# Side-chain replacements in an antibody Fv against a multi-ubiquitin domain-containing protein

The surface this antibody Fv covers on its target, a multi-ubiquitin domain-containing protein, is made of strands and neighboring loops, where charged side chains lie among aromatic and aliphatic ones. All structures are computed, not measured, as is every verdict on whether binding rises, falls or holds steady.

Target sequence: MASGFQRGKKRTPKLEGRGQLESVEREGPFKEWLGMPDLYRYTLVVDGTTYSYQTEDAELPVSVGDRVVFRYKETRAGNWVDRNSLGVAIDPSTYQRDS

Starting design: VH: EVQLVESGGGLVQPGGSLRLSCAASGFLRLGDLYNWVRQAPGKGLEWVGEIPIQLLNDTTHYAESVKGRFTISRDDSKNSLYLQMNSLKTEDTAVYYCAREFVFMDYDNKVRYVMDPWGQGTTVTVSS VL: DIVMTQTPLSLSVTPGQPASISCKSSQSLLDSDGFNQLNWVLQKPGQSPQRLIYEGSKRFSGVPDRFSGSGSGTDFTLKISRVEAEDVGVYYCMQTLTYLTFGQGTKLEIK

Structure prediction before any mutation:
């Protein structure tokens, strides 16, 4: 319990997340450093939990109201979604609608 | 380019209170870490405290020398951080800086931390 | 608490000569992703701290290549290959693994 309350960088991130996308805020794009392209930062709320996500894209592959799935890490700066892991959850019982 | 500008410093008597502000150009970045750091005259840099960012029910952390007397807060509508200083002592005389740890995820999905920027500082003098 | 120890506490250097500053931490500064949470900052006279090195060895954009950082874990070194007059100030190492802790500072002067 005690190590989880310190700002250390030792927490193992939770690898998979899912839930209802309740809100999205976009900031940027930002020109920072390290040779990175201009990036947008998105703040996502999924089932009441806040996540940070960065991408070159000005639009997300998901919308508010979608059930989403993703991989993420728990860090001292909060929950961070892995690049290219964010998507809409596909229920096998409804998969055949548009494909 | 993000900039941080501290304000609110001044002369105050021991036992008094003062509120410092740290205004960010543009928006305060959610997901970044913000710190207050101080420097007494002729001395080195000393960490004062860190504001939590997005963690529910997390607590702000403070150096032992200021715990119980100082409170860090933020106001997202003003893109500002605050340091409320109560029960001031002569030992609290210092230049106070705010500083950001910029947080990002690299192409290997590793989270990286870069301390940038530092503010210009605001001076607090606690004197009889 | 992580204790940071810098040596020397002051240097007096002829322009064009090298300078070397040691920083030791009481515990490893490697995080779980393998990055050293060690920064070097410079405070020029009358100015706020300014960034130099992050992750032990990486220069921020705009920092001259005469500055180099090395080391890992508990032992770190900042080197200036050829000191210039603009390099005068106090150099601090700073750990960011668990909150922030600074070394005592190393004052660099030109003689």

Binder residues are marked HC (heavy chain) or LC (light chain), and unmarked residues belong to the target. Numbering runs sequentially along each chain.

## HC D32->S

Does HC D32->S bring about stronger binding than that of the starting design? Yes, stronger binding is predicted. The aspartate in CDR-H1 forms a salt bridge with target R41, whereas serine only grazes that arginine. An unfavorable approach between HC R29 and R41, both positive, also disappears, which may offset the lost bridge in this setting. This mutant becomes the running best.

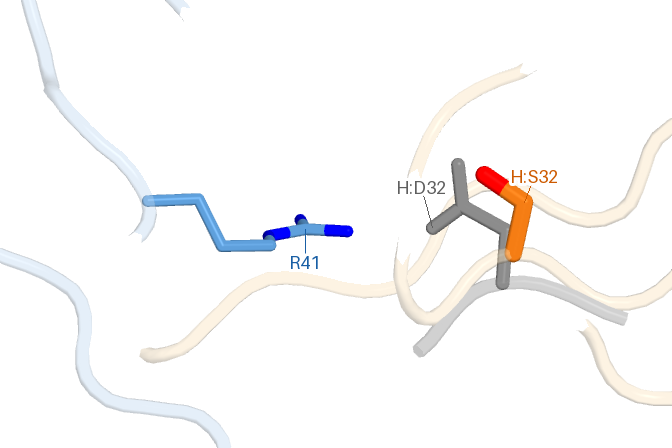
HC D32->S beside target R41, with the old side chain in gray, the new one in orange and the target's residues in blue. In every panel, a dashed line is a polar contact in that particular model; the text goes by what most predictions agree on, which may be fewer bonds.

## HC L30->K

Suppose HC L30->K were present. Would the Fv become a poorer binder? Yes, a far poorer one is predicted. The backbone of this CDR-H1 leucine hydrogen-bonds to target R41. With lysine, the Fv cannot be placed reliably on the target, so there are no new contacts to explain the drop. Leucine stays.

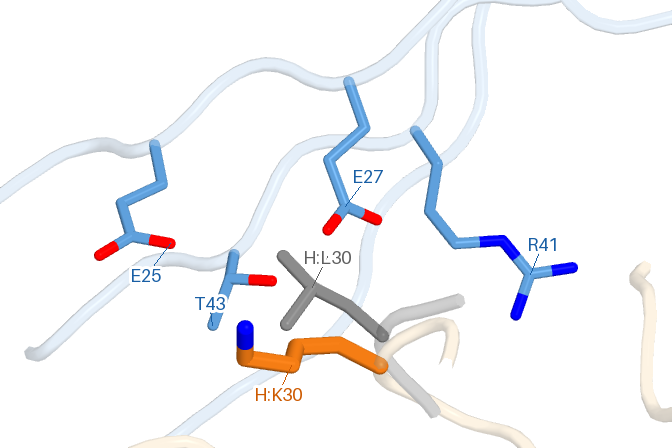
HC L30->K with target E25, E27, R41 and T43.

## LC S32->R

Would LC S32->R likely compromise the binder's hold on the target? Yes, the hold is expected to loosen. Serine in CDR-L1 hydrogen-bonds to target T12, while arginine rests against R11 and T12 without that bond. The added bulk seems a poor trade for a small, well-placed polar group, and serine is kept.

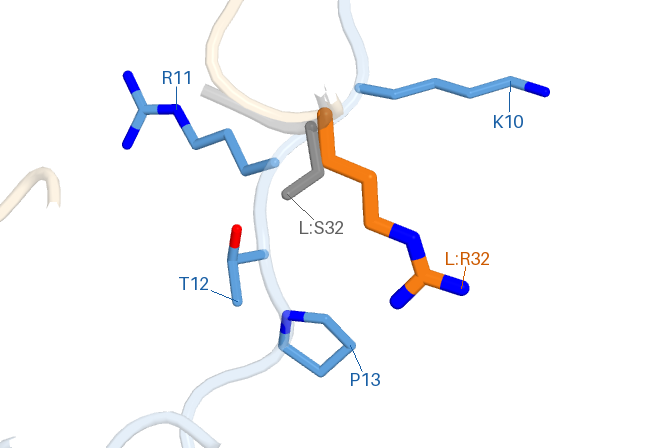
LC S32->R with target K10, R11, T12 and P13.

## HC R29->M

Does HC R29->M give stronger binding than that of the running best? No, computed binding weakens. Arginine in CDR-H1 lies against target E27 and F30, but methionine only skims E27. Nearby contacts rearrange: HC L28 gains contact and a backbone hydrogen bond with E27, and the backbone bond to R41 passes from HC L30 to HC G31. These apparently fail to make up for the arginine, which remains.

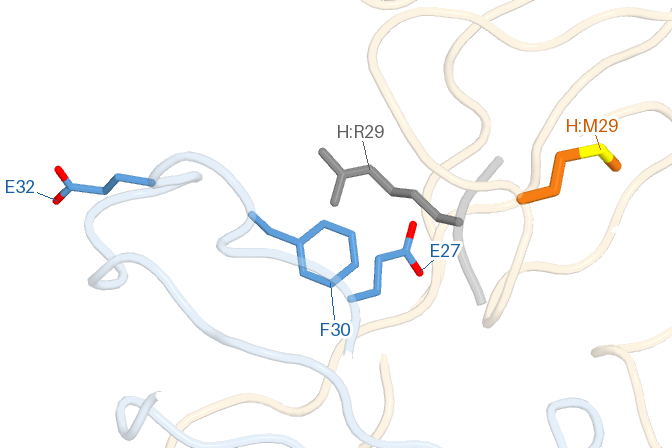
HC R29->M with target E27, F30 and E32.

## HC P52->L

Suppose the Fv carried HC P52->L. Would it be a poorer binder? No, it is predicted to be a better one. Proline in CDR-H2 hardly reaches target R76, whereas leucine settles against A77. Elsewhere, HC L30 gains contact with E27 and HC F102 loses contact with W33. A longer nonpolar side chain plausibly covers the alanine's methyl group better, though removing proline may also relax the backbone. This mutant is the new running best, carrying HC S32 and HC L52.

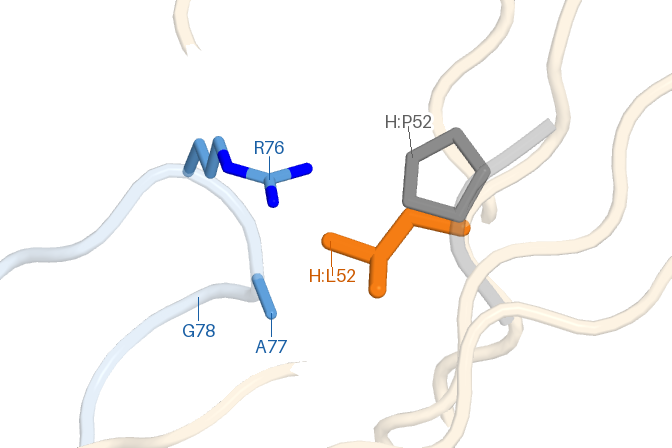
HC P52->L with target R76, A77 and G78.

## HC L30->K alongside HC L52

Would HC L30->K likely compromise the hold in this background? Yes, the modelled hold is weaker. Leucine here touches target E25, E27 and T43, with backbone hydrogen bonds to E27 and R41. Lysine forms salt bridges with E25 and E27, and HC F27 gains contact with F30, but the T43 contact and the backbone bond to E27 are lost. The charge pairs may not repay the lost fit and the cost of stripping water from lysine. Leucine is retained.

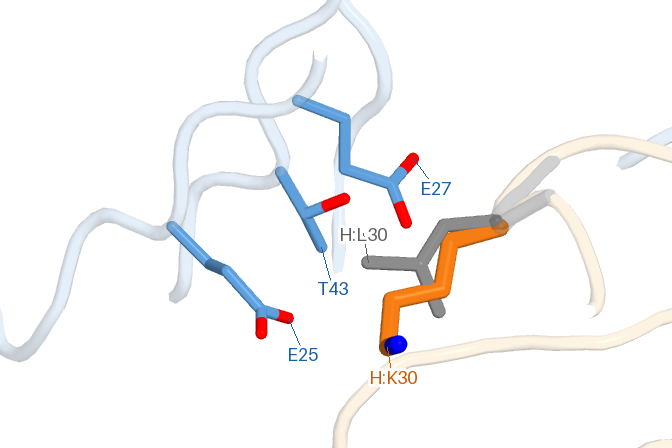
HC L30->K with target E25, E27 and T43.

## HC V103->D

Does HC V103->D strengthen binding relative to the running best? No, predicted binding falls sharply. This CDR-H3 valine nestles against target A77 and W80 while its backbone hydrogen-bonds to R41. The mutant yields no trustworthy bound structure, but burying a carboxylate against this nonpolar patch would probably be costly. Valine stays.

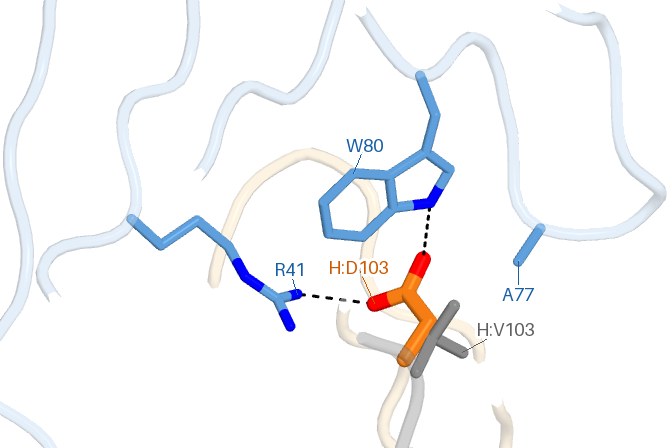
HC V103->D with target R41, A77 and W80.

## HC Y107->S

Suppose HC Y107->S were made. Would the Fv bind more poorly? Yes, poorer binding is expected. Tyrosine in CDR-H3 lies across target M36 and P37 and hydrogen-bonds to E56, while serine merely brushes R83. HC R100 gains a salt bridge with E32 and HC Y113 meets A77, but LC Q37 loses its hydrogen bond to R76. The ring's reach and surface appear to matter more than those gains, and tyrosine is kept.

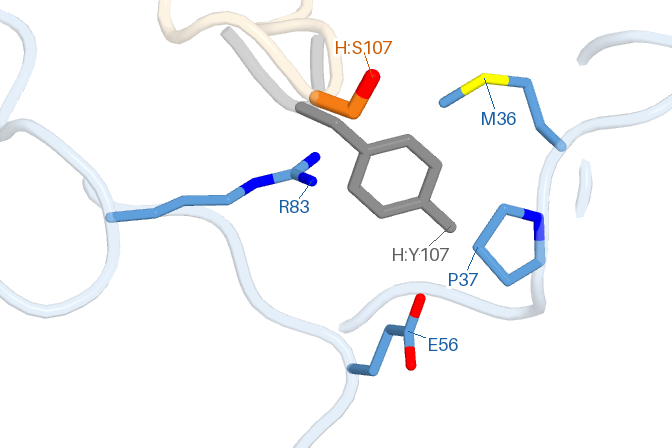
HC Y107->S with target M36, P37, E56 and R83.

## HC V111->W

Would HC V111->W likely undermine the hold on the target? Yes, and severely, according to the prediction. Valine in CDR-H3 fits against target K73, T75 and W80. With tryptophan, no dependable binding arrangement emerges, so crowding by the much larger ring is only a plausible explanation. The running best is unchanged.

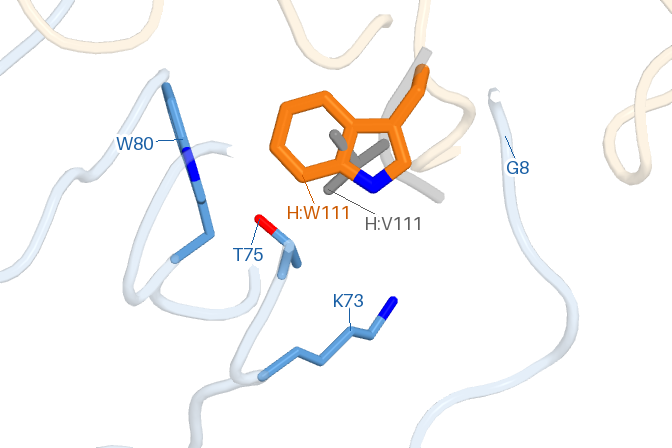
HC V111->W with target G8, K73, T75 and W80.

## HC N109->D

Does HC N109->D lead to stronger binding? No, modelled binding weakens. This CDR-H3 asparagine touches target D82, hydrogen-bonds to the backbone of R83 and uses its own backbone to bond with K73. Aspartate preserves all of this and adds a salt bridge with R83, but it also puts a negative charge beside D82. That repulsion may outweigh the new attraction. Asparagine remains.

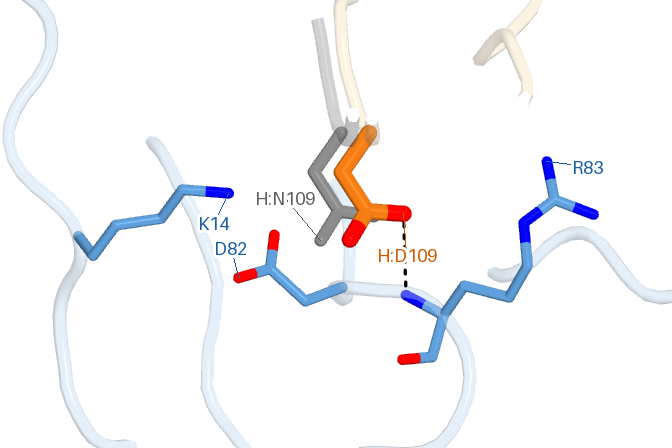
HC N109->D with target K14, D82 and R83.

## HC D106->I

Suppose HC D106->I were present. Would this make a poorer binder? Yes, the prediction is a poorer one. Aspartate in CDR-H3 makes a backbone hydrogen bond to target R83, whereas isoleucine leans on M36 instead. HC M105 also loses touch with V81 and D82, and HC Y107 loses its bond to E56. Losses on both sides suggest that aspartate helps position this stretch of the loop. The replacement is not carried forward.

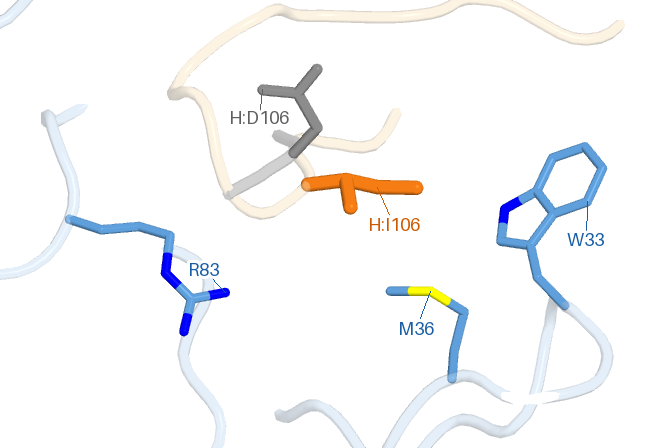
HC D106->I with target W33, M36 and R83.

## HC Y113->F

Would HC Y113->F likely compromise the hold? Unlikely; the computed hold stays about the same. Tyrosine in CDR-H3 rests against target R76, and phenylalanine does so too while also reaching A77. The hydroxyl therefore seems dispensable here. With no clear gain, the running best keeps tyrosine.

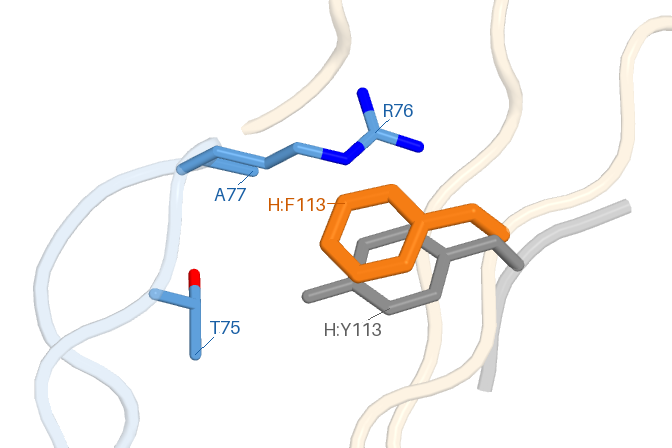
HC Y113->F with target T75, R76 and A77.

## HC S32->D

Does HC S32->D bring about stronger binding than that of the running best? Yes, binding is predicted to strengthen. Serine's glancing contact with target R41 becomes a salt bridge again. HC F27 gains contact with F30 and HC M105 with R83, although HC R29 once more nears the positive R41 and HC Y107 loses its bond to E56.

Serine thus ranks higher alongside HC P52, and aspartate alongside HC L52. The balance of attraction and repulsion at R41 may depend on the background, but the contacts do not settle why the order flips. This mutant becomes the running best.

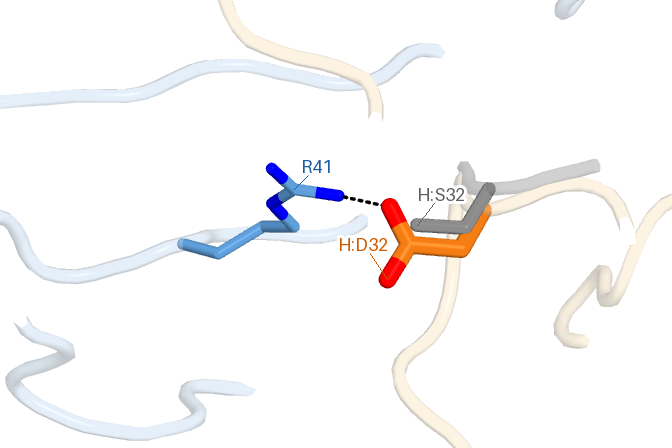
HC S32->D with target R41.

## HC L56->I

Suppose HC L56->I were introduced. Would the Fv become a poorer binder? No, it is expected to be about as good as before. Both side chains meet target V45 from CDR-H2, suggesting that this nonpolar contact tolerates either branching pattern. Leucine is retained.

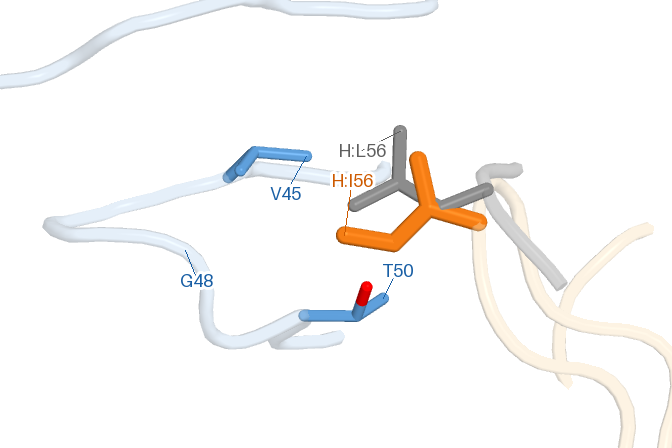
HC L56->I with target V45, G48 and T50.

## HC R29->H

Would HC R29->H likely weaken the hold on the target? Yes, a large loss is predicted. Arginine now touches target F30 and R41 and forms a salt bridge with E32, despite the nearby positive charge of R41. Histidine keeps only the F30 contact, and HC M105 parts from R83. Being shorter and mostly uncharged, histidine probably cannot span this patch as arginine does. Arginine stays.

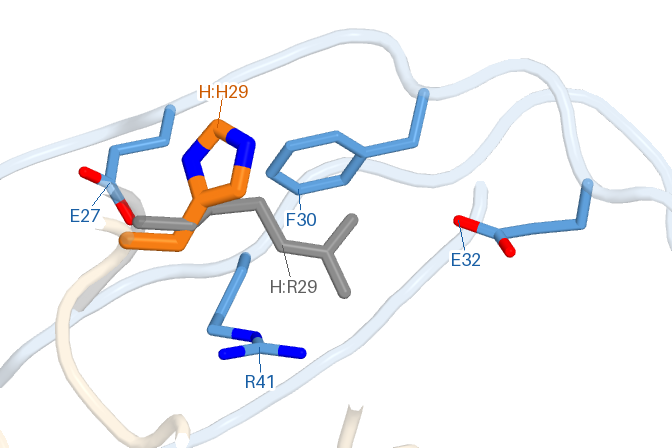
HC R29->H with target E27, F30, E32 and R41.

## The overall best design and what the target wants

The best design is the mutant produced by HC S32->D. Because the replacements at HC 32 cancel, it differs from the start only by HC P52->L, yet its predicted binding is far better.

Final design: VH: EVQLVESGGGLVQPGGSLRLSCAASGFLRLGDLYNWVRQAPGKGLEWVGEILIQLLNDTTHYAESVKGRFTISRDDSKNSLYLQMNSLKTEDTAVYYCAREFVFMDYDNKVRYVMDPWGQGTTVTVSS VL: DIVMTQTPLSLSVTPGQPASISCKSSQSLLDSDGFNQLNWVLQKPGQSPQRLIYEGSKRFSGVPDRFSGSGSGTDFTLKISRVEAEDVGVYYCMQTLTYLTFGQGTKLEIK

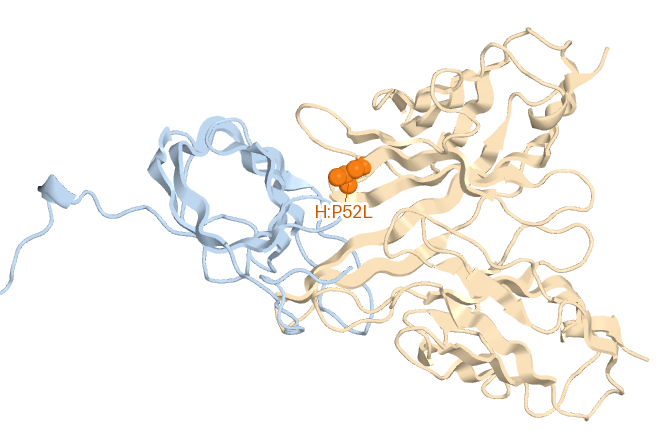
The whole final complex, with the target in pale blue, the binder in pale orange and the side chain from HC P52->L as orange spheres.

The predictions favor an interface carried by CDR-H3 and CDR-H1, supported by leucine at HC 52 against target A77. In CDR-H3, they favor compact nonpolar side chains at HC 103 and HC 111 around W80, tyrosine at HC 107 over M36 and P37, aspartate at HC 106 by R83, and neutral asparagine at HC 109 beside D82. In CDR-H1, they favor a long, positive arginine at HC 29 and leucine at HC 30, with aspartate at HC 32 facing R41 when HC L52 is present. Serine suits LC 32 near T12, while HC 113 accepts tyrosine or phenylalanine and HC 56 accepts leucine or isoleucine.

The predictions disfavor negative charge at HC 103 or HC 109, much greater bulk at HC 111 or LC 32, and shrinking HC 107 to serine. They also disfavor lysine at HC 30, a reminder that a new salt bridge may be worth less than the fit it displaces.